# Editing a minibinder against a DUF72 protein

The target is a DUF72 domain-containing protein from Burkholderiales.

Target sequence: MWPLASAGKLGAVLFQFPPWLLRNKQGHEHVAHCVERMDGYPVSVEFRNQTWWAPEHREATLRFEQELGVSHVIVDGPQGFANSVPQVWELTNPRLAIFRLHGRNTATWNVRGQTAASDRFNYDYSEAELSSFVEPIREIASEVDSIHVMFNNNFEDQGQRNARTLARLMGG

Starting binder: MEIYIIEVENEKLKYRAIILIIDGKPFIFINYILKDDDDDDDDDDDFIELERKLMEKLSEKIKEFLKKKV

Structure prediction before any mutation:
Amino acid sequence: MWPLASAGKLGAVLFQFPPWLLRNKQGHEHVAHCVERMDGYPVSVEFRNQTWWAPEHREATLRFEQELGVSHVIVDGPQGFANSVPQVWELTNPRLAIFRLHGRNTATWNVRGQTAASDRFNYDYSEAELSSFVEPIREIASEVDSIHVMFNNNFEDQGQRNARTLARLMGG
Amino acid sequence: MEIYIIEVENEKLKYRAIILIIDGKPFIFINYILKDDDDDDDDDDDFIELERKLMEKLSEKIKEFLKKKV
């Protein structure tokens, strides 16, 4: 996993909840418990099970995050699979936003095994793909104290190069 | 930049915290690994209690780690 791409980073806790954590009573209770245990830190949450982001549940999930005082983690990843996580460009905490890029390697996304996990994140974003994030990032950045953009496409130096390219496109 | 790993686990589940210290500020990434390849969830109440106990243990280890020793 590559470090954050931008300067000005603050202390934070990011929970990446497992793909088997469903949006149900037990899932809500588990998330709330985890957040409580890290009380006193800026907490952000990333859901990996689609039940949290189904269209009929999206607004309720965002409200749940807002009520807990946590930051929603915006994700980019492969699309078109039952286990895909959509991009949800919303702000749930005015102090912190996180955009986390997992790459879009659709060929390896559902391959099983330990080596399959490292293959999943082997993806080199094109400049055109990175350009498409510029306006959504600017919109969120205008409403939040701090935004962190994290590249998790960590094969070789892909994440570092992609981070530098995005920073340039943002005007840095 | 300093990188530390704290793990807590039981027979079925591992919680991992990766701690990056950047400019004196901790960034903590917490994720979950199922240890049992047999996806047997026939006792969800016990699994939830195990998750809760592990998270309590992890959070205490993280907080202890982050407090600087005198």

All structures and outcomes here are computed predictions, untested by experiment.

## Trial 1

What do Phe47Ser and Ser59Tyr do to the starting binder?

The variant is predicted to bind more weakly, so the start remains the incumbent. Ser47 loses the ring that lay against target Trp20. Tyr59 touches target Arg37 and Met38 but gives up serine's hydrogen bond to Arg37. Either loss could matter.

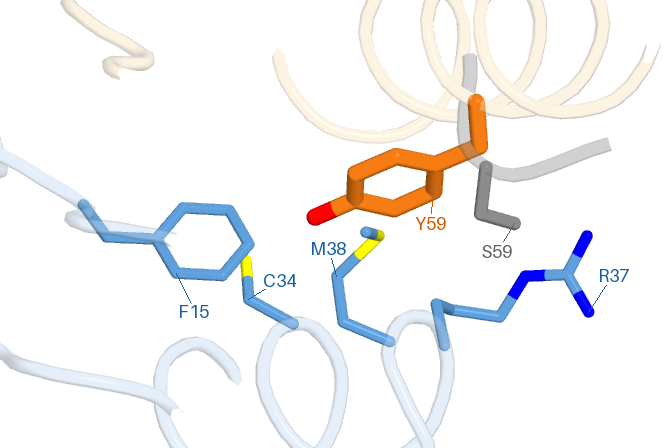
Ser59Tyr, with the old side chain gray, the new one orange, and target Phe15, Cys34, Arg37 and Met38 blue. The close-ups each come from a single predicted structure, whose polar contacts are dashed; the discussion ignores those that don't recur across predictions.

## Trial 2

How does the binder fare with Ile28Trp, Arg52Lys and Glu60His?

These edits are computed to be highly unfavorable, and no reliable placement emerges. Binder Ile28 normally pairs its backbone with target Ala12 and Leu14 and rests against Val13. Tryptophan may be too bulky there, though the accompanying helix edits could contribute.

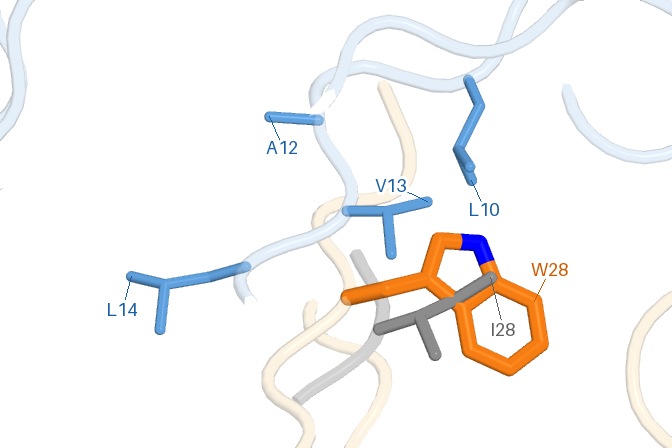
Ile28Trp beside target Leu10, Ala12, Val13 and Leu14.

## Trial 3

What follows from Glu56Trp and Leu66Tyr in the binder's helix?

Weaker binding is predicted. Trp56 keeps contact with target Arg37 but leaves His33, while Tyr66 keeps target Tyr41 and adds Leu10. Removing a negative charge near Arg37 may cost more than the added packing returns.

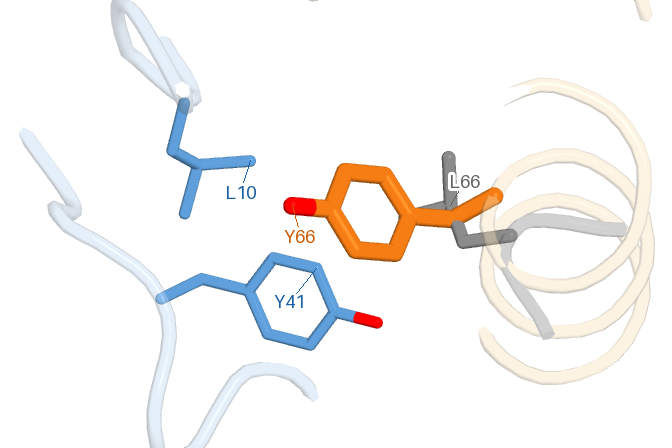
Leu66Tyr with target Leu10 and Tyr41.

## Trial 4

What if the binder carries Tyr15Gln, Ile48Thr and Met55Val?

It is predicted to bind far more weakly, with no dependable pose. In the incumbent, Ile48 meets target Gln26, and Met55 reaches among target Phe15, His33, Cys34, Arg37 and Met38. Short, branched valine probably cannot fill that space, although its effect is not isolated.

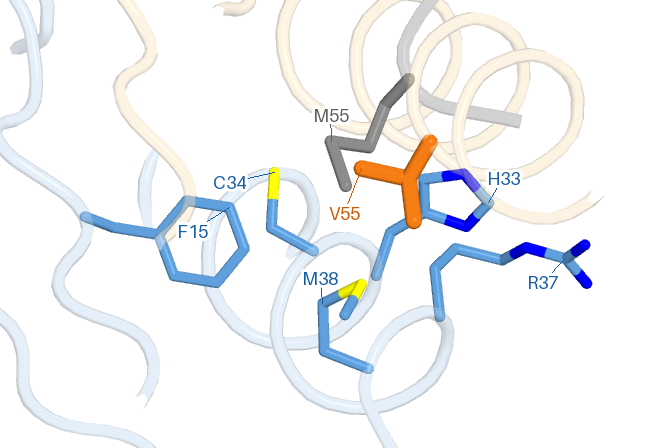
Met55Val laid onto the incumbent's pose, among target Phe15, His33, Cys34, Arg37 and Met38.

## Trial 5

How do Phe27Gln, Asn31Glu and Lys63Tyr affect the binder?

The set is computed to be strongly unfavorable. Gln27 loses phenylalanine's hydrophobic contact with target Leu4, and Tyr63 loses lysine's hydrogen bond to the backbone of target Arg37. Glu31 stays marginal. The pose shifts, separating binder Leu34 from target Trp20.

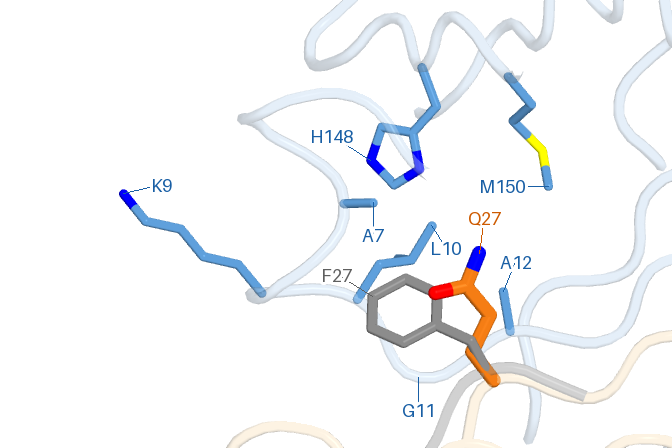
Phe27Gln near target Leu10, Gly11, Ala12 and His148.

## Trial 6

What happens with Ile30Asp and Leu34His in the binder's third strand?

Much weaker binding is predicted, and the binder's position becomes uncertain. Its Ile30 had paired with the backbone of target Leu14 and Gln16 and leaned on Phe15, while its Leu34 met target Trp20. Burying aspartate's charge beside Phe15 is a plausible penalty.

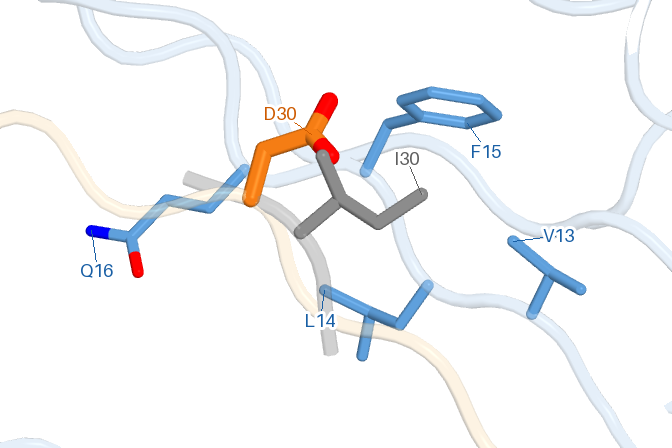
Ile30Asp laid onto the incumbent's pose, along target Val13 through Gln16.

## Trial 7

Where do Leu34Gln, Arg52Ala and Lys63Ile leave the binder?

It is predicted to bind more weakly. Gln34 still meets target Trp20, and Ala52 still meets target His33, adding a hydrogen bond through its backbone. The cost may lie in Ile63 losing the hydrogen bond to target Arg37, or binder Ile62 leaving target Met38.

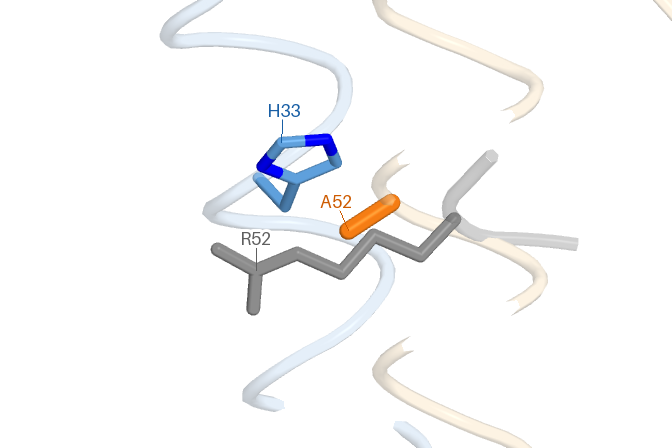
Arg52Ala next to target His33.

## Trial 8

What comes of the binder edits Phe27Trp, Phe29Trp and Ser59Asp?

Together they are computed to be unfavorable. Trp27 finds target Gly11, Ala12 and His148. Trp29 trades target Met1, Leu14 and Met150 for polar Gln16 and Arg100, and Asp59 only grazes target Arg37. The pose shifts and binder Pro26 loses its backbone bond to target Ala12, suggesting that the larger rings disturb strand pairing.

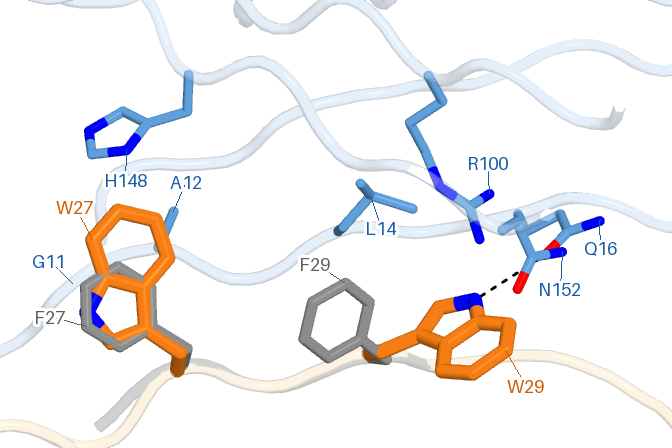
Phe27Trp and Phe29Trp with target Gly11, Ala12, Gln16, Arg100 and His148.

## Trial 9

How does the binder respond to Phe47Met and Ile62Tyr?

It is predicted to bind far more weakly, in a different pose. Met47 fails to hold target Trp20, and Tyr62 meets target Leu10 instead of Met38. The original side chains may help seat the helix.

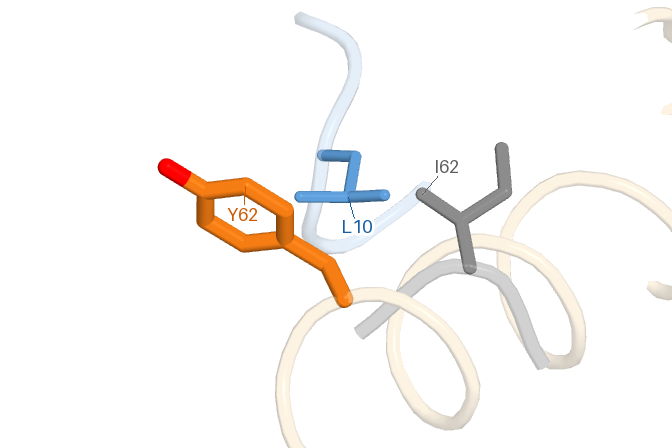
Ile62Tyr by target Leu10, with the old binder laid onto the new pose.

## Trial 10

What is the effect of Asn31Ser and Glu51Met on the binder?

The pair is computed to be unfavorable. Ser31 settles against target Gln16, and Met51 against target Phe15, His30 and Cys34, where both predecessors made little contact. However, the pose shifts and binder Met55 and Glu56 lose packing. Perhaps the two methionines compete for space.

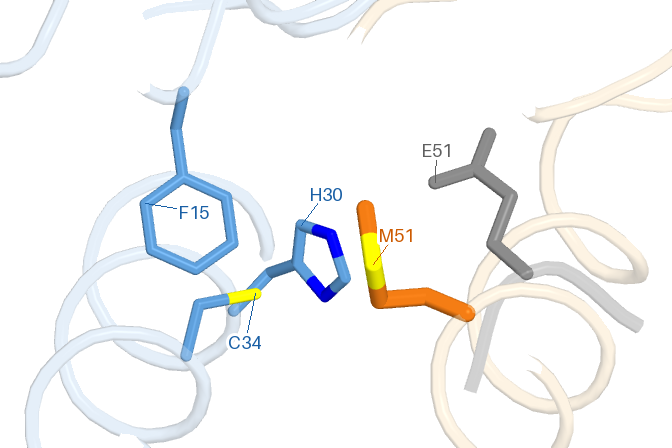
Glu51Met by target Phe15, His30 and Cys34, with the old binder laid onto the new pose.

## Trial 11

What do Lys14Ile and Asp39Glu do to the binder?

It is predicted to bind more tightly and becomes the incumbent. Position 14 makes no lasting target contact before or after. Glu39, in a loop, gains a salt bridge with target Arg112, plausibly through its longer reach. Binder Arg52 also gains a hydrogen bond to target His33. Neither edit is tested alone.

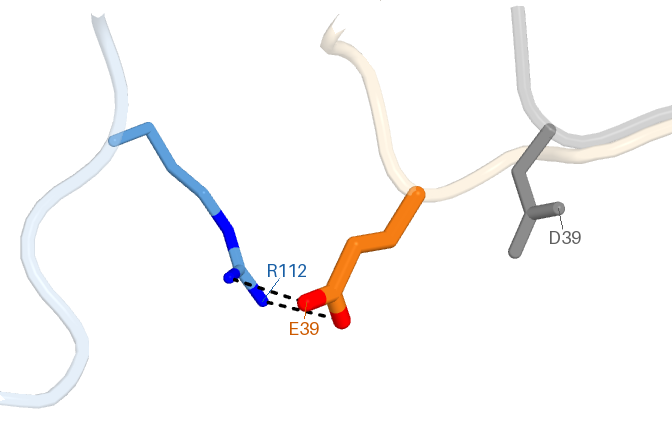
Asp39Glu by target Arg112, with the old binder laid onto the new pose.

## Trial 12

How does this incumbent take Ile30Asp and Arg52Tyr?

The result is computed to be highly unfavorable, with no trustworthy pose. The edits remove isoleucine's packing against target Phe15 and arginine's hydrogen bond to target His33. The resemblance to trial 6 casts suspicion on Asp30.

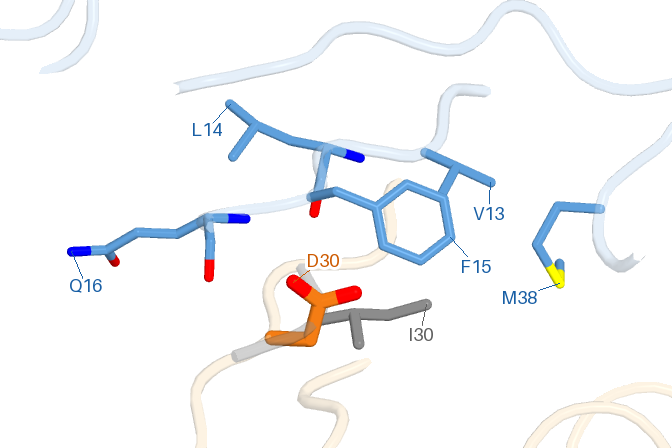
Ile30Asp laid onto the incumbent's pose, near target Val13 through Gln16 and Met38.

## Trial 13

What if the binder receives Phe27Tyr, Glu51Gln and Glu56Asp?

Tighter binding is predicted, and all three edits join the incumbent. Tyr27 keeps target Ala12 and adds Gly11. Gln51 retains a hydrogen bond to target Trp20 but releases His30. Where Glu56 simply touched target His33, Asp56 hydrogen-bonds to it and forms a salt bridge with Arg37. That pairing may explain the gain, but the edits cannot be separated.

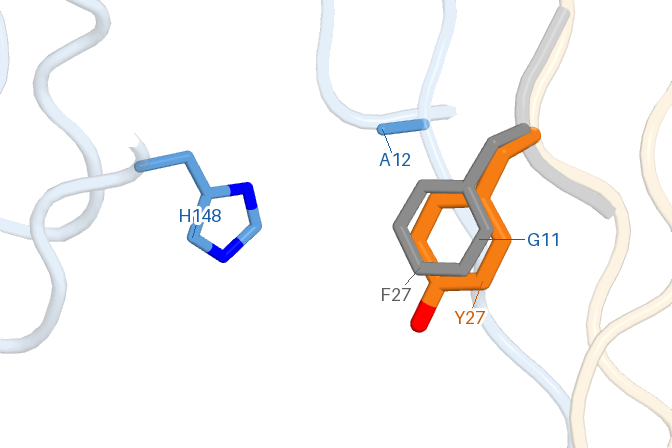
Phe27Tyr with target Gly11, Ala12 and His148.

## Trial 14

How do Asp44Val and Ser59Glu change the binder's standing?

They are computed to be unfavorable. Val44 gains contact with target Trp20, and Glu59 replaces serine's hydrogen bond to target Arg37 with a salt bridge. Yet binder Gln51 loses its bond to Trp20 and binder Ile62 leaves target Met38, which may outweigh the gains.

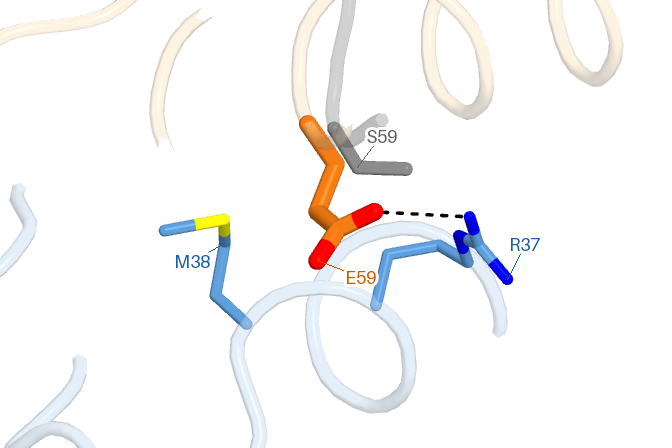
Ser59Glu beside target Arg37 and Met38.

## Trial 15

What results from Pro26Ile, Asn31Gly and Met55Leu in the binder?

This variant is predicted to bind more weakly. Ile26 bonds to the backbone of target Lys9 and Gly11 instead of Ala12, and Gly31 remains peripheral. Leu55 keeps target Phe15, Cys34 and Arg37 but misses Met38, while binder Ser59 and Ile62 lose their contacts. Both strand and helix may sit less well.

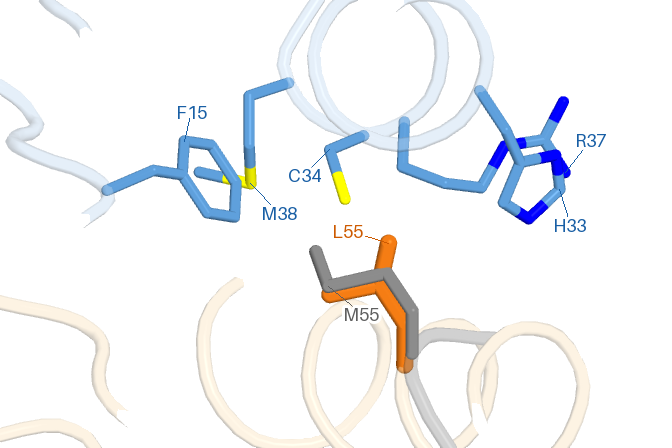
Met55Leu among target Phe15, His33, Cys34, Arg37 and Met38.

## Trial 16

Where do Asp42Ile and Arg52Tyr take the binder?

Predicted binding is essentially unchanged, so the incumbent stays. Ile42 gains contact with target Trp20, and Tyr52 lies against target His33 as arginine did. Tyrosine seems tolerable here, which further implicates Asp30 in trial 12.

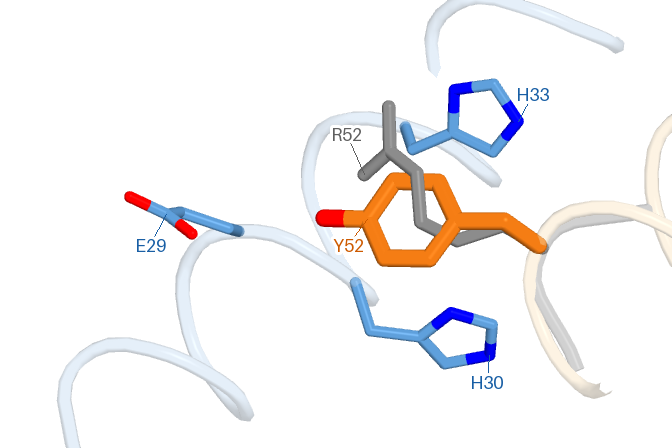
Arg52Tyr near target Glu29, His30 and His33.

## Trial 17

How does the binder fare with Phe29Glu, Asp44Val and Ser59Glu?

The combination is computed to be unfavorable. Glu29 exchanges packing against target Leu14, Gln16 and Arg100 for a salt bridge with Arg100. Glu59 again pairs with target Arg37, and Val44 only brushes the target. The pose shifts, and binder Tyr32 and Gln51 lose target Trp20. The new charge pairs apparently do not compensate.

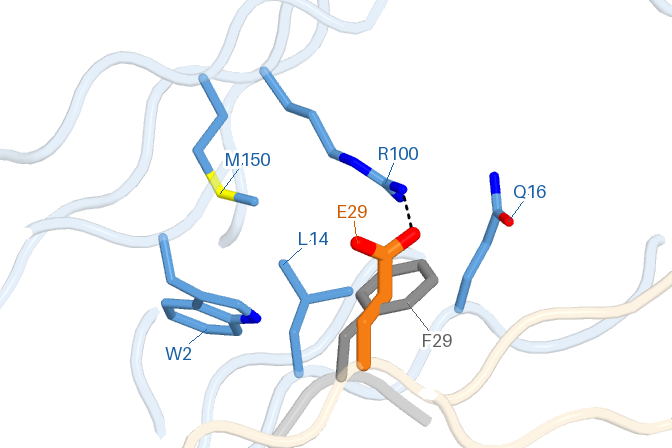
Phe29Glu with target Leu14, Gln16, Arg100 and Met150.

## What the target wants

The best design comes from trial 13 and carries Lys14Ile, Phe27Tyr, Asp39Glu, Glu51Gln and Glu56Asp.

Final binder: MEIYIIEVENEKLIYRAIILIIDGKPYIFINYILKDDDEDDDDDDDFIELQRKLMDKLSEKIKEFLKKKV

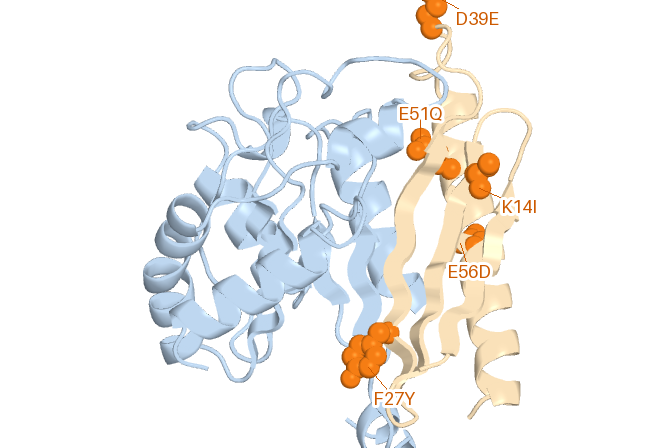
The final complex, with the target pale blue, the binder pale orange and side chains that differ from the start as orange spheres.

Because edits come in groups, preferences at single positions are inferences. The predictions favor a binder strand whose Pro26, Ile28 and Ile30 pair with the backbone of target Ala12, Leu14 and Gln16, with single aromatic rings at binder positions 27 and 29. Binder Tyr32, Leu34 and Phe47 supply hydrophobic cover for target Trp20.

On the binder's helix, they favor flexible Met55 against target Phe15 and Met38, hydrophobic Ile62 nearby, and short, polar Asp56 and Ser59 at target Arg37, whose backbone bonds to binder Lys63. An acidic loop appears to suit target Arg112, although binder Asp37 rather than Glu39 makes that salt bridge in the final model.

The predictions disfavor variants with charge at binder position 29 or 30, tryptophan at 27 through 29, a branched residue at 55 or no ring at 47. They also argue against adding contacts at the expense of the existing strand pairing and hydrophobic packing.